Engineer: The target is a DUF2344 domain-containing protein from an Omnitrophica bacterium: MQKLIVRYSKTGLMIYISQLDLLRVFQRALRRAQLPFVLTKGFNPHPKISFKRALKLGVESYDEEATFYLETPMEPELFRQKIQAQLPEGIKILSVKSEFL

The starting nanobody, numbered sequentially, is: QVQLQESGGGLVQAGGSLRLSCAASGNLSSILVVGWYRQAPGKEREFVAAILSSGKTFYADSVKGRFTISRDNAKNTVYLQMNSLKPEDTAVYYCASSETIYWGQGTQVTVSS

Analyst: All structures and binding effects here are computed predictions, not measurements.

Engineer: What do L32R and G35I in CDR1 do, together with L52Y in CDR2?

Analyst: Predicted affinity is far lower. Binder Leu32 lay against target Asp21, Leu52 against Tyr16, and Gly35 near Leu13. The variant has no reliable pose, so the cause is unclear.

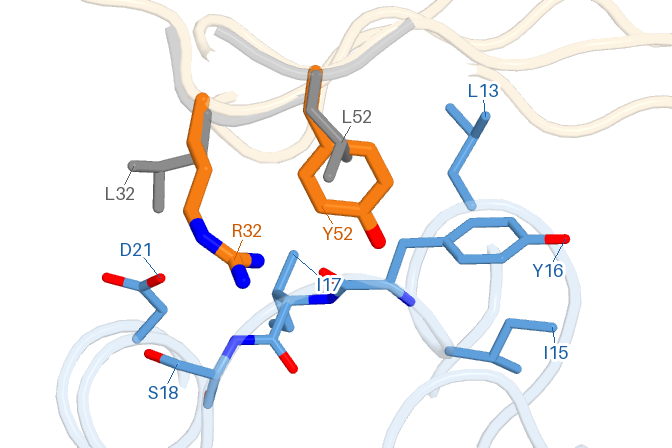
L32R and L52Y overlaid on the earlier pose near target Tyr16 and Asp21, with old side chains gray, new ones orange and target residues blue. In every panel, a dashed line is a polar contact in that particular model; a bond that most other predictions lack is treated as absent in the text.

Engineer: How about S98D in CDR3?

Analyst: It is predicted to be very helpful and becomes the best design so far. Serine only grazed target Met14 and Pro88. Aspartate packs on Met14 and forms a salt bridge and a backbone hydrogen bond with Arg28, while binder Glu99 gains a bridge to target Arg32. Complementing these two positive charges probably explains the gain.

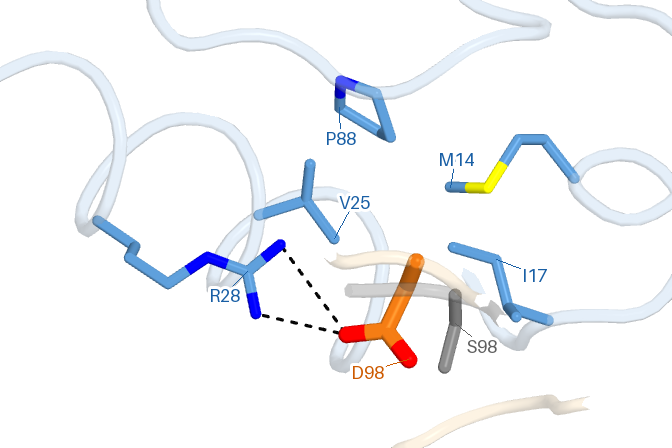
S98D with target Met14 and Arg28.

Engineer: On top of that, what about L32S, F58L and E99R?

Analyst: The set is predicted to be very harmful. Binder Ser32 hydrogen-bonds to target Asp21, and Leu58 still meets Tyr16. But Arg99 replaces two salt bridges with a positive charge beside target Arg28. Repulsion is a likely contributor, though untested alone.

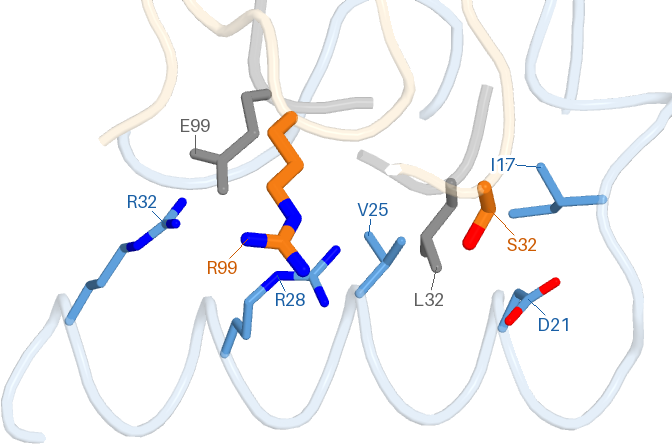
E99R and L32S with target Asp21, Arg28 and Arg32.

Engineer: And G35Y?

Analyst: Predicted affinity is much lower. The tyrosine presses on target Leu13, which glycine hardly reached, and the pose moves. Binder Val33 loses Leu13 and Ile17, and framework Tyr37 loses Gly12, suggesting the ring has no room.

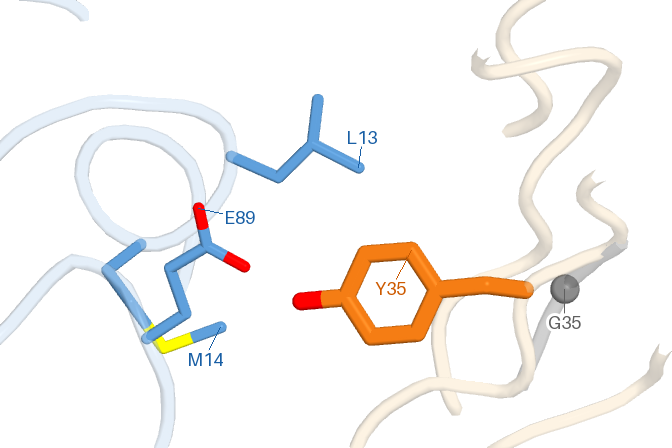
G35Y near target Leu13, with the old binder overlaid on the new pose.

Engineer: What happens with T100F in CDR3?

Analyst: It is predicted to be very harmful. Threonine made a backbone-to-backbone hydrogen bond with target Glu89, whereas phenylalanine just brushes Pro88. Binder Asp98 and Ile101 also lose packing, so the loop may sit differently.

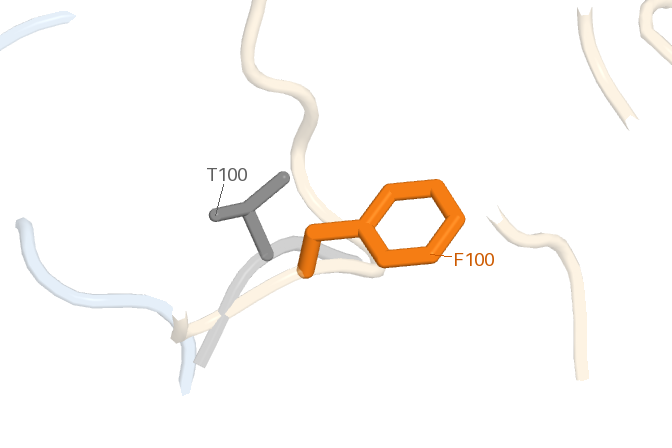
T100F, with no target residue close enough to draw.

Engineer: What about F58I in CDR2?

Analyst: The mutation is predicted to be harmless, but offers no gain and is not kept. Isoleucine contacts target Tyr16 as phenylalanine did, although binder Ala50 loses that contact. An aromatic ring seems optional here.

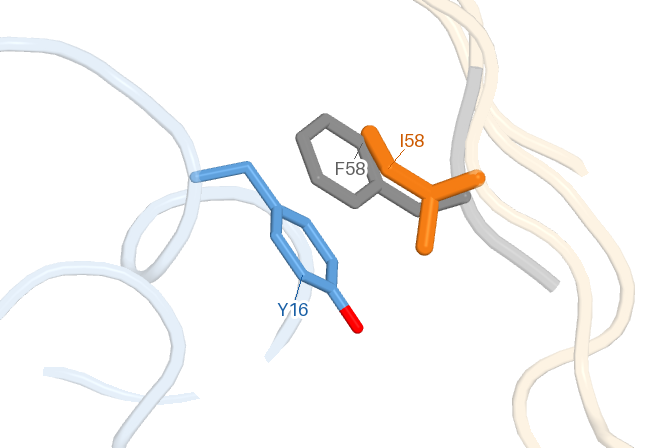
F58I with target Tyr16.

Engineer: And V33I in CDR1?

Analyst: Predicted affinity is higher, making this the best design so far. Isoleucine keeps valine's contacts with target Leu13 and Ile17 and adds Tyr16. The extra carbon plausibly fills this hydrophobic patch better, even though binder Ala50, Leu52 and Asp98 lose some packing.

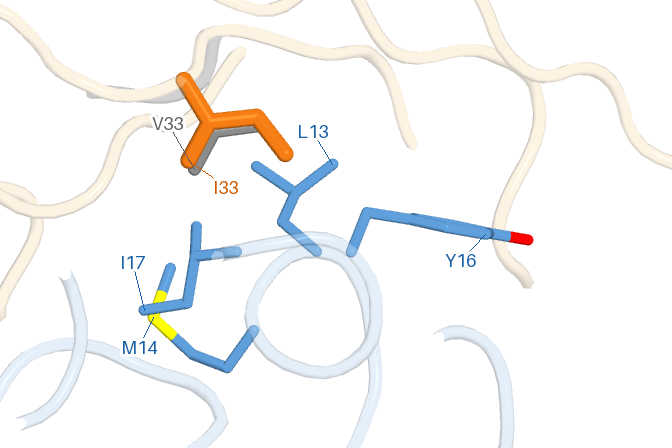
V33I with target Leu13, Tyr16 and Ile17.

Engineer: With Asp98 and Ile33 in place, what does K56R in CDR2 do?

Analyst: Predicted affinity is essentially unchanged, so lysine stays. It had no lasting contact, and arginine only skims target Leu57, as fits a peripheral position.

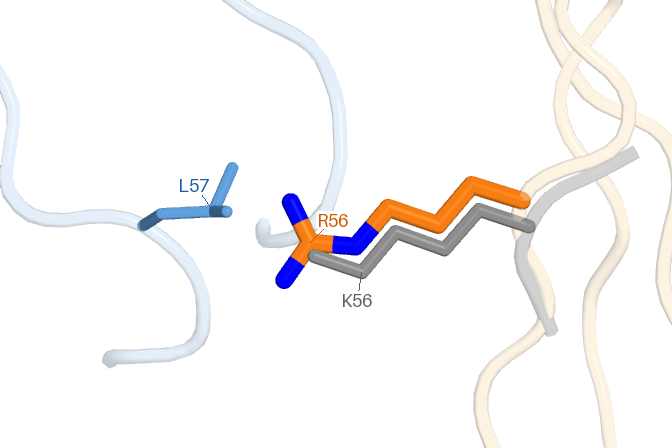
K56R with target Leu57.

Engineer: What about G35A?

Analyst: It is predicted to be very harmful. Alanine packs on target Leu13, but binder Ile33 loses Ile17, and Tyr37 loses both Gly12 and its hydrogen bond to the Leu13 backbone. Even a methyl group appears to crowd this spot.

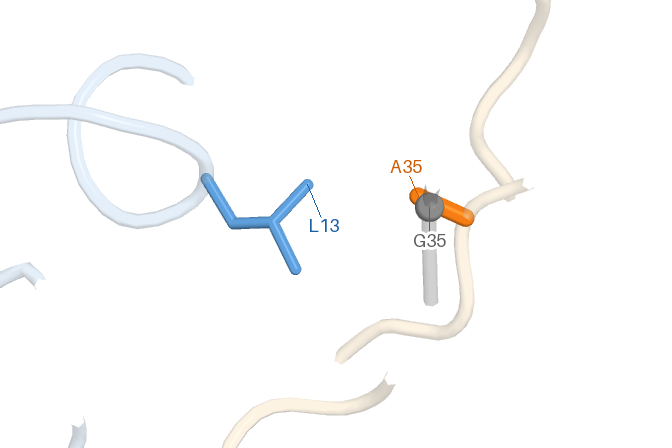
G35A with target Leu13.

Engineer: And L52Y by itself?

Analyst: Predicted affinity is lower. Leucine was only grazing target Tyr16, while tyrosine packs on Ile17 and hydrogen-bonds to Asp21 and the Ser18 backbone. These added contacts do not explain the decline.

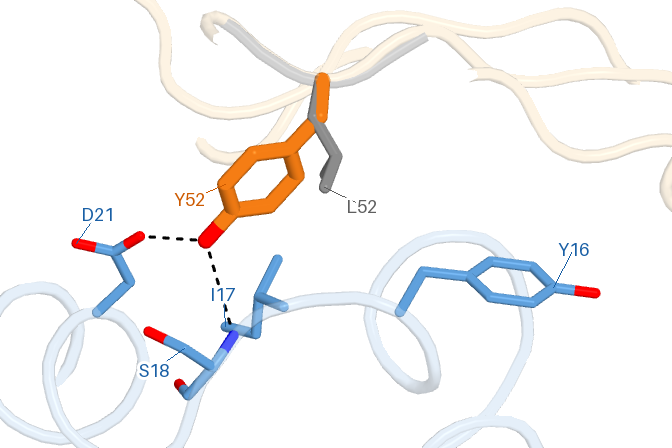
L52Y with target Tyr16, Ile17, Ser18 and Asp21.

Engineer: How does D98A fare?

Analyst: It is predicted to be strongly harmful. Alanine meets target Met14 and makes a backbone hydrogen bond with Glu89, but both links to Arg28 vanish, as does binder Tyr37's hydrogen bond. With serine also predicted weaker, the negative charge looks important.

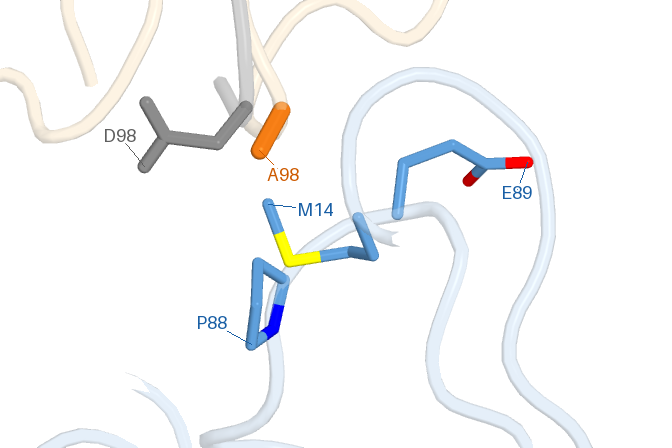
D98A near target Met14 and Glu89, with the old binder overlaid on the new pose.

Engineer: What if G35I, F58L and I101T are combined?

Analyst: Predicted affinity is far lower. Binder Ile35 presses on target Leu13, Leu58 keeps Tyr16, and Thr101 gives up isoleucine's contact with Gln86. The binder shifts, and its Ile33 loses Tyr16 and Ile17. This resembles the other Gly35 replacements, though any of the three may contribute.

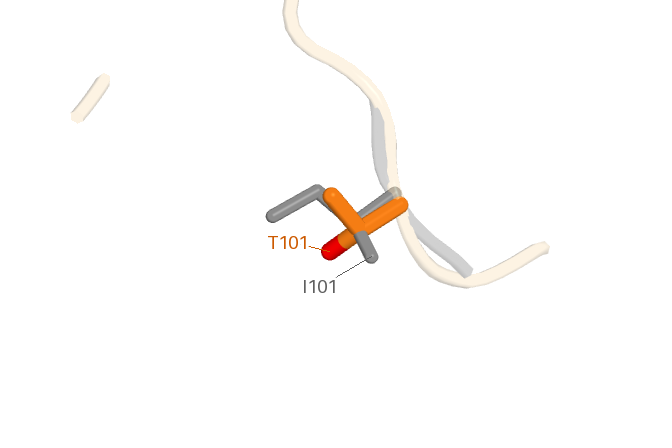
I101T, with the old binder overlaid on the new pose and no target residue close enough to draw.

Engineer: And F58R, D98S and T100N?

Analyst: Together they are predicted to be very harmful. In an altered pose, binder Arg58 trades target Tyr16 for Leu57. Ser98 loses Arg28 and takes over the Glu89 backbone bond, which Asn100 no longer makes. The lost salt bridge is one plausible cause.

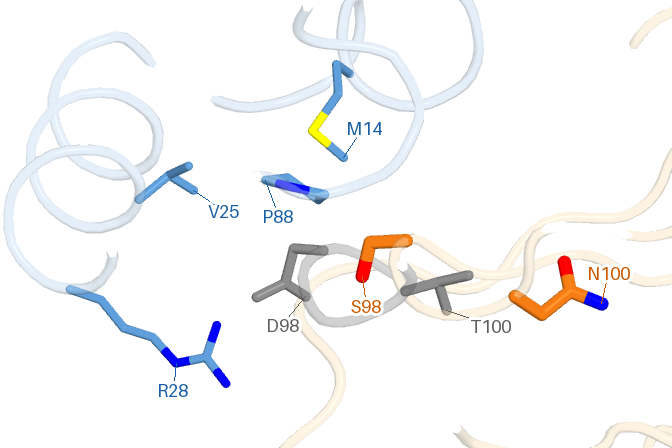
D98S and T100N with target Met14, Arg28 and Pro88.

Engineer: What about L52F, E99P and T100N?

Analyst: Predicted affinity is much lower, with no dependable pose. Proline cannot make binder Glu99's salt bridges and restricts the backbone, but its share cannot be separated from the others.

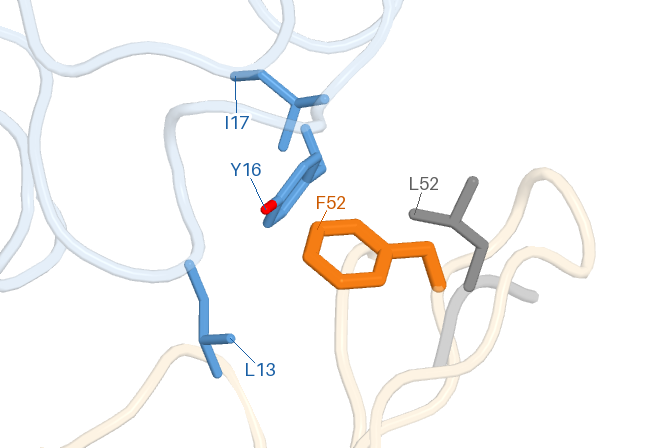
L52F with target Leu13, Tyr16 and Ile17.

Engineer: How do I33L, F58M and I101V do?

Analyst: The trio is predicted to be very harmful. All stay hydrophobic but change shape where the binder met target Leu13, Tyr16, Ile17 and Gln86. No trustworthy pose shows which matters.

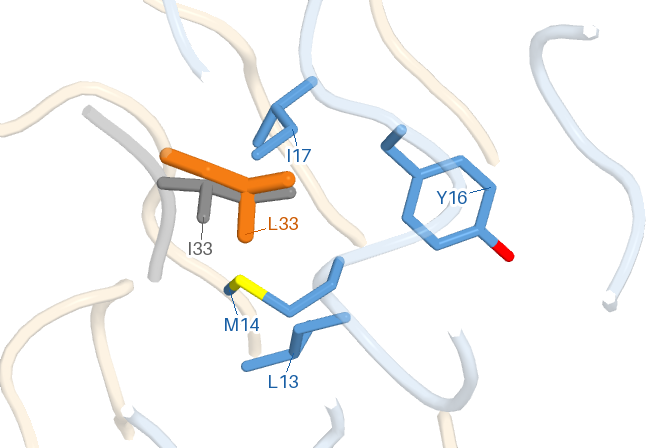
I33L with target Leu13, Tyr16 and Ile17.

Engineer: And T100I?

Analyst: Predicted affinity is far lower. The backbone hydrogen bond to target Glu89 gives way to glancing contacts with Pro88 and Glu89. Isoleucine is branched like threonine, so the smaller size or the hydroxyl may be what supports that bond.

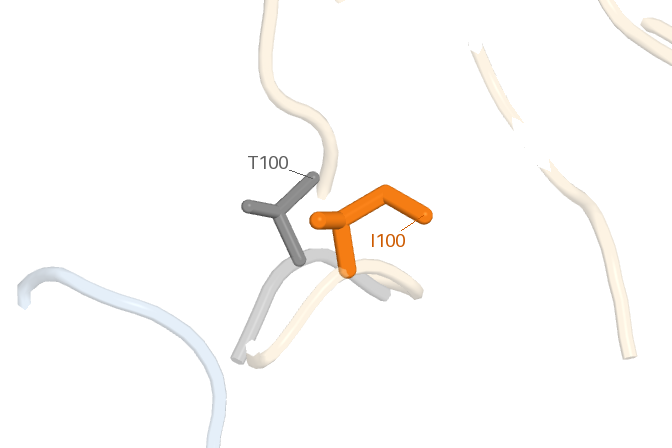
T100I, with no target residue close enough to draw.

Engineer: What of I33N, E99L and T100S?

Analyst: They are predicted to be very harmful together. Binder Asn33 leaves the hydrophobic patch to hydrogen-bond with target Asp21, and Leu99 abandons the arginines for Leu13 and Met14. Ser100 bonds to the Glu89 backbone, but the pose changes and binder Tyr37 loses its contacts. The new interactions apparently cannot replace the old.

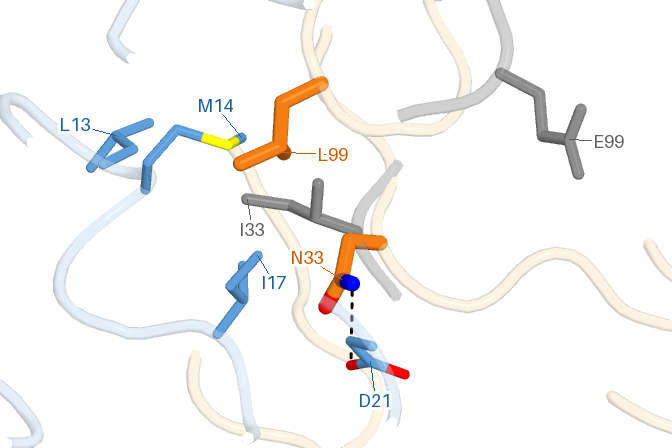
E99L and I33N near target Leu13, Met14 and Asp21, with the old binder overlaid on the new pose.

Engineer: And I33F, E99W and I101W?

Analyst: Predicted affinity is much lower, and no credible pose emerges. Three bulky rings arrive and binder Glu99's charge goes, so crowding and lost salt bridges are both possible reasons.

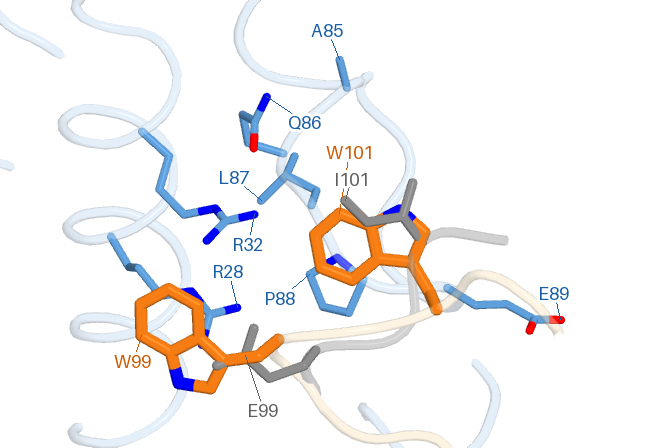
I101W and E99W with target Arg28, Arg32 and Gln86.

Engineer: What about V34W in CDR1, with L52Q and I101R?

Analyst: The combination is predicted to be helpful and is kept. Binder Trp34, like valine, hardly touches target Leu13. Gln52 goes from grazing Tyr16 to hydrogen-bonding with its backbone and packing on Ser18. Arg101 exchanges packing on Gln86 for a hydrogen bond to the Ala85 backbone.

Nearby, binder Ser53 gains a hydrogen bond to target Asp21, while Tyr37 and Phe47 lose packing on Leu13. The new polar contacts may outweigh those losses, but no single mutation can be credited.

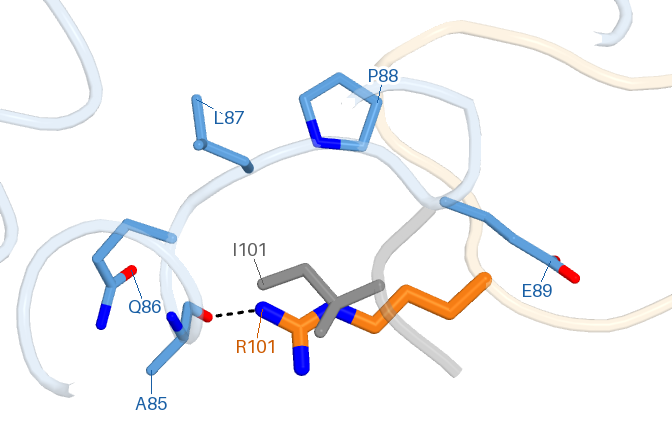
I101R with target Ala85 and Gln86.

Engineer: Which design is best overall?

Analyst: That one, carrying V33I, V34W, L52Q, S98D and I101R. Its modelled interface is confident, and its predicted affinity is far higher than at the start: QVQLQESGGGLVQAGGSLRLSCAASGNLSSILIWGWYRQAPGKEREFVAAIQSSGKTFYADSVKGRFTISRDNAKNTVYLQMNSLKPEDTAVYYCASDETRYWGQGTQVTVSS

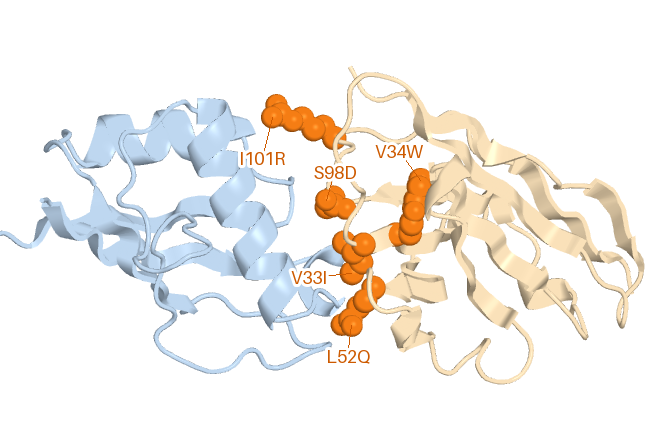
The final complex, with the target pale blue, the binder pale orange and side chains that differ from the start as orange spheres.

Engineer: So what does this target want from a binder?

Analyst: The predictions favor acidic residues at binder positions 98 and 99, facing target Arg28 and Arg32, and snug hydrophobic cover for target Leu13, Tyr16 and Ile17. Binder Ile33 spans that patch, Phe47, Ala50 and Phe58 surround Tyr16, and Tyr37 hydrogen-bonds to the Leu13 backbone. Position 58 also accepts isoleucine. Binder Gln52 and Arg101 reach the target's backbone, though they are supported only as a set with Trp34.

They also favor keeping binder Gly35 and Thr100. The changes to avoid are a side chain at 35, large hydrophobic residues at 100, tyrosine at 52, and loss of negative charge at 98 or, less certainly, 99.